# A nanobody against a bacterial short-chain dehydrogenase/reductase

The starting design is a 124-residue nanobody, modelled against a patch of loops, helices and strands on a bacterial oxidoreductase of the short-chain dehydrogenase/reductase family. Every structure and binding outcome here is computed rather than measured.

Target sequence: MTSTCLITGASSGIGRQLALHYAAKGWTVYAVARSADKLNELAGNSGIIALPLDLTDNAALSSAAQQLVHEGVVLDLVLLNAGTCEYVDAKALDLAAFERTFAINFHAVVAATKYLLPLLKASLTPQLAIVSSMAHFFPFTRAEAYGASKAAVSYFADSLRIDLADTGVSVHLIEPGFVDTPLTQKNDFSMPFLVSVDTACNRIYQGLLSGNSRIRFPRRLGYMLKLLSLLPYNLRNKLAQGMKQ

Starting design: QVQLQESGGGLVQPGGSLRLSCAASGFISRLAVMSWVRQAPGEGREWVSGIRFLDDRTDYADSVKGRFTIARDNVKNTLYLLMDSLKSDDTAVYYCAKLARGYHVHYIGGYESWGQGTQVTVSS

The two are predicted to dock like this:
Amino acid sequence: MTSTCLITGASSGIGRQLALHYAAKGWTVYAVARSADKLNELAGNSGIIALPLDLTDNAALSSAAQQLVHEGVVLDLVLLNAGTCEYVDAKALDLAAFERTFAINFHAVVAATKYLLPLLKASLTPQLAIVSSMAHFFPFTRAEAYGASKAAVSYFADSLRIDLADTGVSVHLIEPGFVDTPLTQKNDFSMPFLVSVDTACNRIYQGLLSGNSRIRFPRRLGYMLKLLSLLPYNLRNKLAQGMKQ
Amino acid sequence: QVQLQESGGGLVQPGGSLRLSCAASGFISRLAVMSWVRQAPGEGREWVSGIRFLDDRTDYADSVKGRFTIARDNVKNTLYLLMDSLKSDDTAVYYCAKLARGYHVHYIGGYESWGQGTQVTVSS
């Protein structure tokens, strides 16, 4: 069975495990990340093709997409997982951190969508999956840049799903909680319901396989945060303040 | 609910040709994807070919590419599989199936409507 996907942020964390998982399922995987060395290690696995690329470089992204079109590549799944998190000190706002965060978490996602959509439209059942976060709907401390960027990309994904409904392209929003990755291992606060990379990978894979437009995990944390977001605004804010260190 | 009925199977010599038909009754969305899926004796179901109703885009399993052609007749509400250069490995029950919305075309578990199947036997 021959299916092809492209995964961004594939050199570490959830993206790396997803690349391995899809390859083990017989998919051809275009693994995208900046680090050629880490991608070459990954490409030692059968079915994984390294595509070192800076997603914030629109010209490089456009050129890579055009080369795939020239090679006759059809993408059945584009999984936009690349992201970054810089924690913000509200008493000393760093505007550059906001710009760096949005460049990767939002603008690069929009650009990748633009240039990769033609490759998706050639598939019989094309899927575009965008990794957001539960932080997009619940305010976490120091997450002003991260949470805002994930709220922006979540809105983009939801609006895009509406506008692409008549094209046959399915748009999927992935909303992880806390996943045990190098990104979250630097956190100095409590991470309730921490999920292994393996569990996160399986939840994403199964959710996409089942055609779910929203893939939110772990379910217990997702229900808890969603219920908290329905509380009266001042009460929700007090509870969120209690989660500070 | 769509009802599907296959026909056109039979016994054929290697190198021969067959045309399978799948008559559909009921409503089929313009965004529908329909496929031919086969099952050899003692084996699981194998996706063979699919067609998207939106733009008649087609795809084929590597094992049949260049030999099989999927097509449809919108007026008759019928899906076809034209099979050329048949091999003994093509011996199977062939099913017509309609994919549920949002599922990947190669995921067999995502097919919501199935016909009863038609036997194709390639024997020297």

Numbering runs sequentially along each chain, without an antibody scheme. The binder's Val33, Arg52, Arg57, Asp59 and Val105 gather around the target's Lys121–Thr125 stretch, while its Leu31, Leu54 and Arg101 meet target Ala165–Thr167. In CDR3, Tyr103 and Tyr107 lie against the target's Leu209–Ser210 patch, and the binder's His104 and His106 together reach target Met1, Ser3 and Trp27.

## CDR3 against target Leu124 and Leu209

Predicted binding after V105S is on par with that of the starting design. Like valine, serine rests against target Leu124 and Thr125 and makes a backbone hydrogen bond to the latter. That bond needs no particular side chain, which may explain the tolerance. Valine stays.

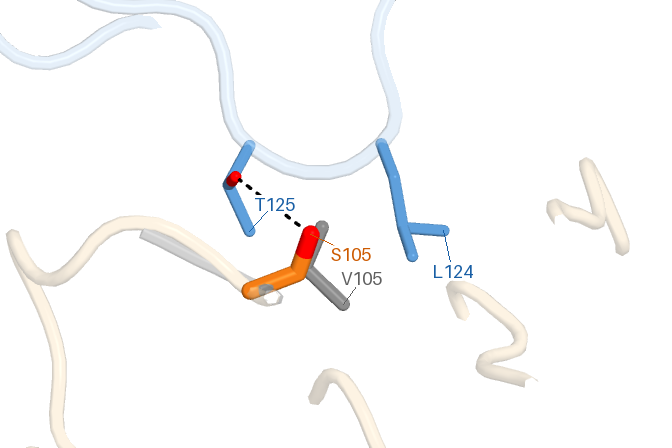
V105S beside target Leu124 and Thr125, with the old side chain gray, the new one orange and target residues blue. Here and below, any dashes link polar atoms that lie close in one sampled model; only those that persist from model to model count as bonds in the text.

Carrying Y107Q, the binder is predicted to bind less well than the starting design, which remains the current lead. Both side chains touch target Leu209, but a broad aromatic ring probably covers a leucine better than a flexible, polar amide does.

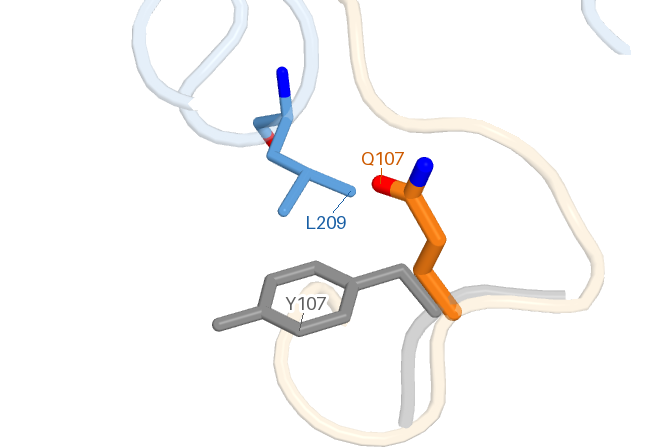
Y107Q next to target Leu209.

## CDR2 and the target backbone at Lys121–Ser123

The I51Y, R52S, L54H variant's affinity is estimated to be far lower than the current lead's, and the edits are dropped. Position 51 only grazes target Leu124 either way, and histidine at 54 keeps leucine's contact with target Thr167. Serine at 52 loses arginine's hydrogen bonds to the backbone of target Lys121 and Ser123, and neither it nor binder Arg57 now rests on target Leu124. Serine's short reach is a plausible cause, though the edits are not separated.

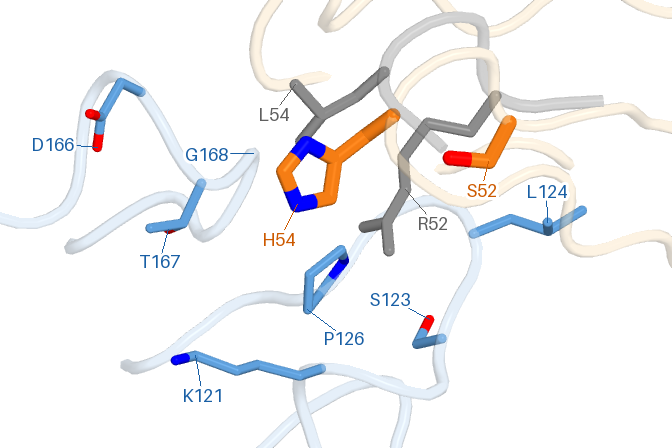
R52S and L54H among target Lys121, Ser123, Leu124 and Thr167.

There is reason to expect that R52K makes binding stronger, and it enters the current lead. Lysine keeps arginine's bonds to the target backbone at Lys121 and Ser123 and its contact with target Leu124, while binder Arg57 comes off that leucine. A compact ammonium group may fit the backbone carbonyls better, but the contacts alone do not explain the gain.

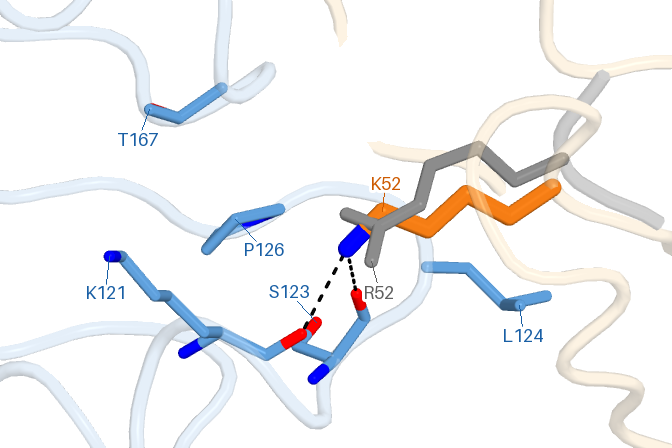
R52K facing target Lys121, Ser123 and Leu124.

Modelled binding after K52L is worse than that of the current lead. Leucine's side chain cannot donate hydrogen bonds and only brushes target Leu124, and binder Val33 loses target Thr125. Binder Arg57 takes over lysine's bonds and packing, apparently without fully compensating. Lysine stays.

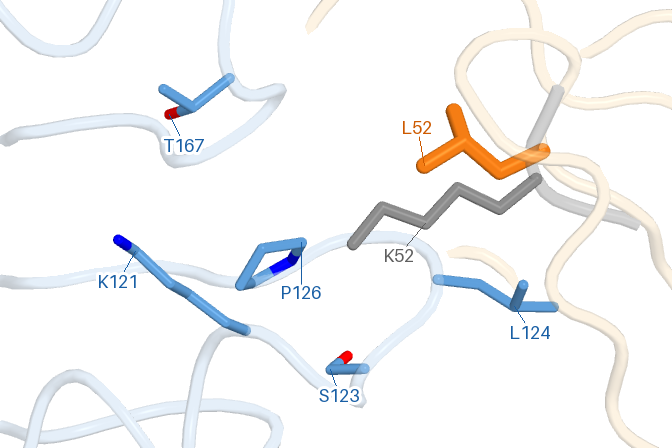
K52L near target Lys121, Ser123 and Leu124.

## Around target Asp166 and Ser210

With L31R, H106F and Y107F, the binder is greatly impaired in predicted binding relative to the current lead, so none is kept. Beforehand, binder Leu31 touches target Asp166, binder His106 touches target Met1 and bonds to target Ser3, and binder Tyr107 covers target Leu209. Phenylalanine cannot replace histidine as a hydrogen-bond partner, but the variant cannot be placed reliably, leaving the cause open.

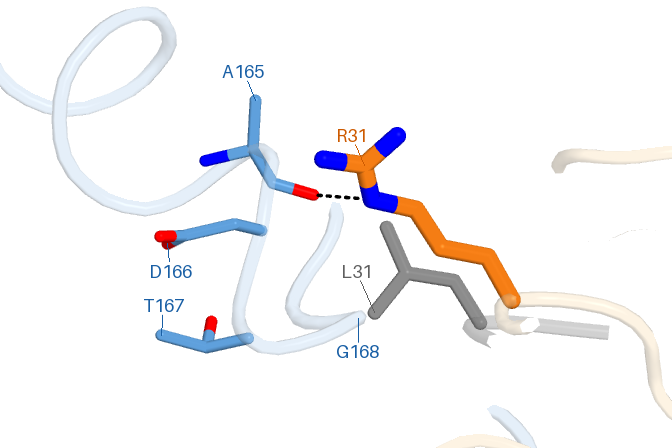
L31R beside target Ala165, Asp166 and Thr167.

The Y103R variant's affinity is estimated to be higher than the current lead's, and the edit is carried forward. Like the tyrosine it replaces, arginine lies against target Ser210 and bonds to its backbone. The gains appear elsewhere: binder Arg57 bonds to the backbone of target Ala122 and regains target Leu124, while binder His104 meets target Asp76. A positive charge may suit the carbonyls at the helix end near target Ser210, or the whole interface may settle differently.

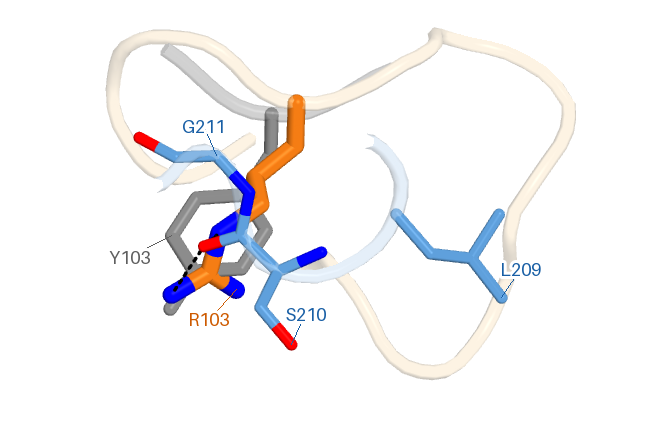
Y103R beside target Leu209, Ser210 and Gly211.

Together, R30W, L99V and R103Y are expected to weaken binding, and the current lead stands. In CDR1, tryptophan at 30 trades arginine's hydrogen bond to the backbone of target Asp166 for simple packing. The shorter valine at 99 nearly loses target Thr125, and binder His104 loses its bond to that residue. Tyrosine at 103 keeps the bond to target Ser210 and adds target Gly211, and binder Val33 and Arg101 also gain contacts. Undoing Y103R probably contributes to the decline, though its share is unknown.

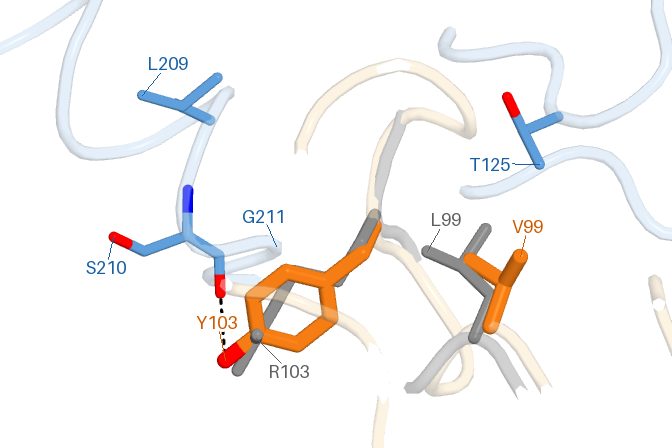
R103Y and L99V with target Thr125, Leu209, Ser210 and Gly211.

## The surface around target Leu124 and Thr125

Computed binding after L31I, K52F and L54Y is far worse than that of the current lead, and the set is discarded. No dependable pose shows what becomes of the leucines' contacts with target Asp166 and Thr167. Phenylalanine cannot make lysine's bonds to the target backbone, a likely cost given K52L, though the other edits may also matter.

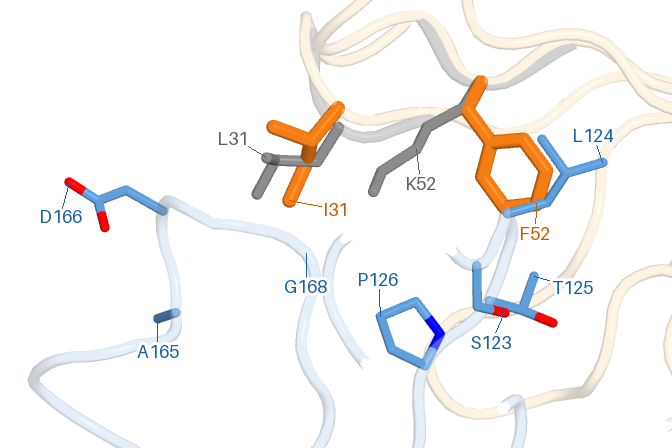
K52F and L31I, with the variant laid onto the earlier design's pose, near target Ser123, Leu124 and Asp166.

Carrying R57L, L99I and H104N, the binder improves on the current lead in predicted binding and replaces it. Leucine at 57 gives up arginine's bond to the backbone of target Ala122 but still rests on target Ala122 and Leu124, both suitable nonpolar partners. Isoleucine at 99 hardly reaches target Thr125, which leucine contacted. Asparagine at 104 keeps histidine's bond to target Ser3 and contact with target Trp27, but loses target Thr125 and Asp76.

Elsewhere, binder Val33 gains target Leu124, while binder Arg30 and Asp62 lose bonds to the target backbone. Better nonpolar packing may outweigh the lost hydrogen bonds, but no single edit can take the credit.

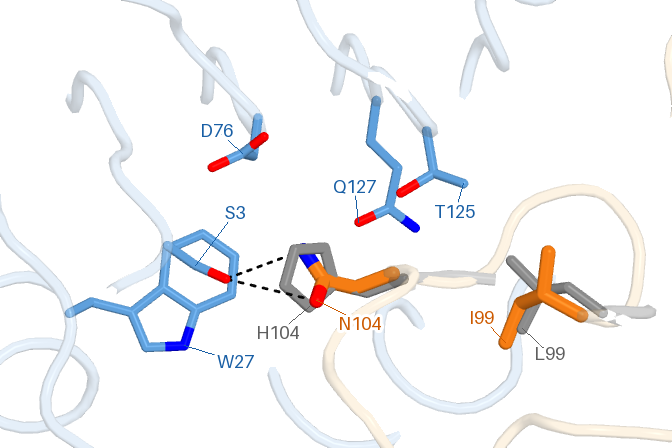
H104N and L99I among target Ser3, Trp27, Asp76 and Thr125.

The affinity of the L54H, L57W, V105Q variant is estimated to be far below the current lead's, and it is set aside. Larger or more polar groups replace aliphatic side chains that sit against target Thr167, Ala122, Leu124 and Thr125. Crowding is possible, but the modelled placement is too uncertain to tell.

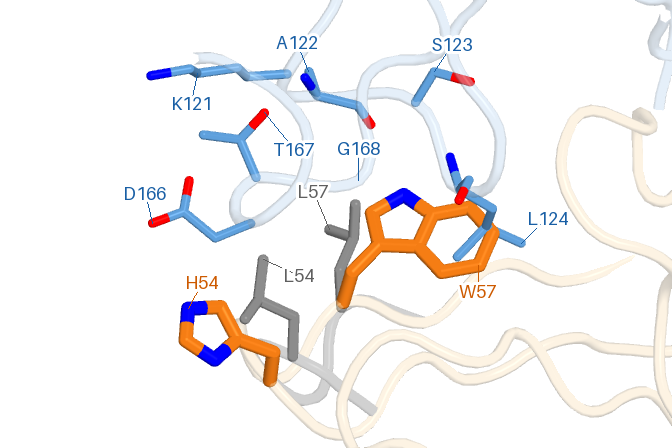
L57W and L54H, with the variant superposed on the earlier design's pose, near target Ala122, Leu124 and Thr167.

## The middle of CDR3

There is reason to expect that G102A makes binding much weaker, so glycine stays. In the current lead, binder Gly102 makes a backbone hydrogen bond to target Gln127, whereas the variant has no reliable pose. The added methyl group may lack room, or the loop may need backbone angles that favor glycine.

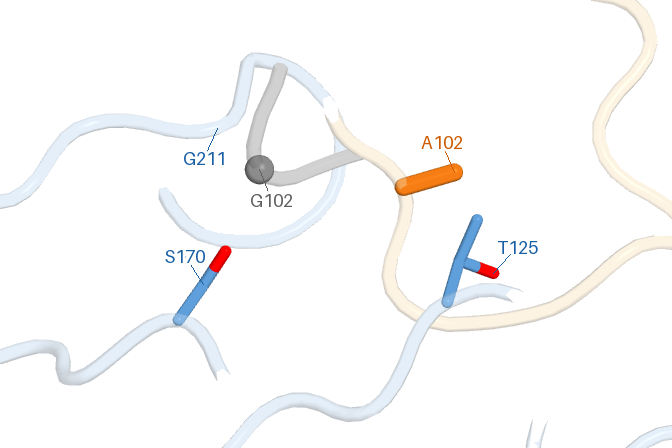
G102A, with the variant laid onto the earlier design's pose, near target Thr125, Ser170 and Gly211.

Predicted binding after N104T is far worse than that of the current lead. Threonine loses asparagine's bond to target Ser3 and its contact with target Trp27, and binder Val105 stops packing against target Thr125. Histidine and asparagine both carry polar groups farther from the backbone, so threonine may be too short, or its branching may disturb the loop. Asparagine stays.

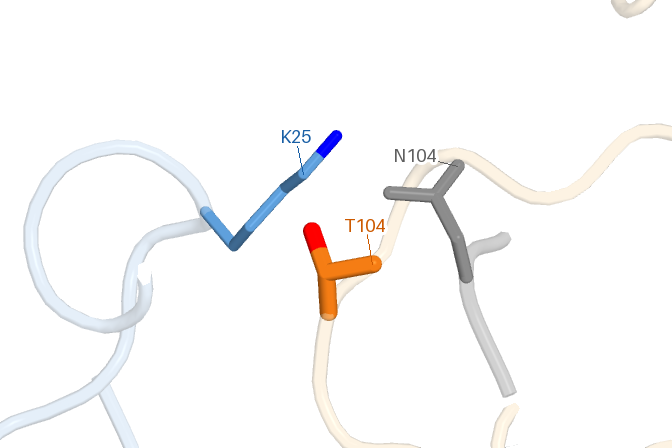
N104T, with the old binder laid onto the new pose, near target Lys25.

With R103W, the binder is severely impaired in modelled binding relative to the current lead, and arginine is retained. Tryptophan keeps the bond and packing at target Ser210 and adds target Gly211, while binder Arg101 gains a bond to the backbone of target Ala165. However, binder Gly102 loses its bond to target Gln127, suggesting that the bulky ring displaces the neighboring backbone.

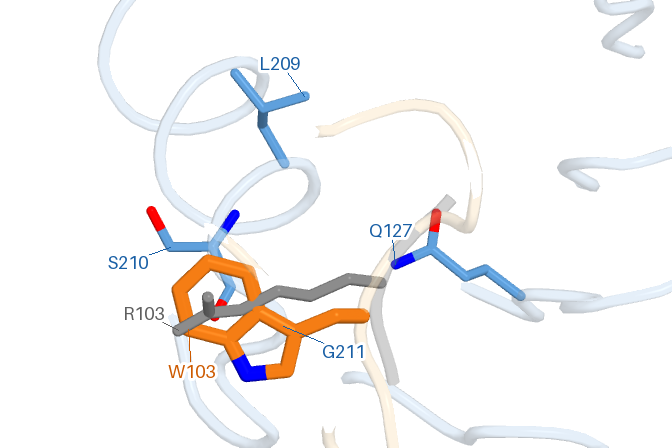
R103W among target Gln127, Leu209, Ser210 and Gly211.

## What this target wants from a binder

The best design carries R52K, R57L, L99I, Y103R and H104N. It is predicted to bind far better than the starting design, with a confidently modelled interface.

Final design: QVQLQESGGGLVQPGGSLRLSCAASGFISRLAVMSWVRQAPGEGREWVSGIKFLDDLTDYADSVKGRFTIARDNVKNTLYLLMDSLKSDDTAVYYCAKIARGRNVHYIGGYESWGQGTQVTVSS

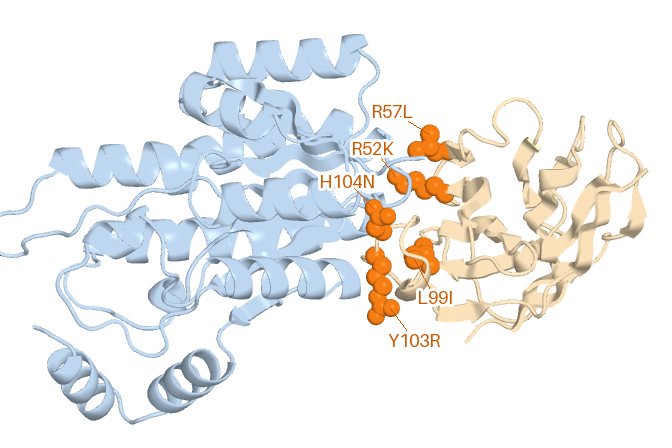
The whole final complex, with the target pale blue, the binder pale orange and side chains that differ from the start as orange spheres.

The predictions favor long, positively charged donors facing the target backbone: lysine at binder position 52, which bonds to target Ser123 in the final complex, and arginine at 103, which bonds to target Ser210. They also favor modest aliphatic side chains around target Leu124 and Thr125, supplied by binder Val33, Leu57 and Val105, although serine is tolerated at 105. Binder Leu57, Ile99 and Asn104 are supported as an improvement only together.

In CDR3, the favored pattern includes glycine at 102, a polar side chain at 104 that reaches target Ser3 and Trp27, and tyrosine at 107 over target Leu209. Binder Leu31, Leu54 and His106 hold contacts too, but are never edited alone.

The predictions argue against short or nonpolar side chains at 52, alanine at 102, tryptophan at 103, threonine at 104 and glutamine at 107. Added contacts do not guarantee better predicted binding, and preserving the backbone hydrogen bonds made by binder positions 52 and 102 appears to matter more.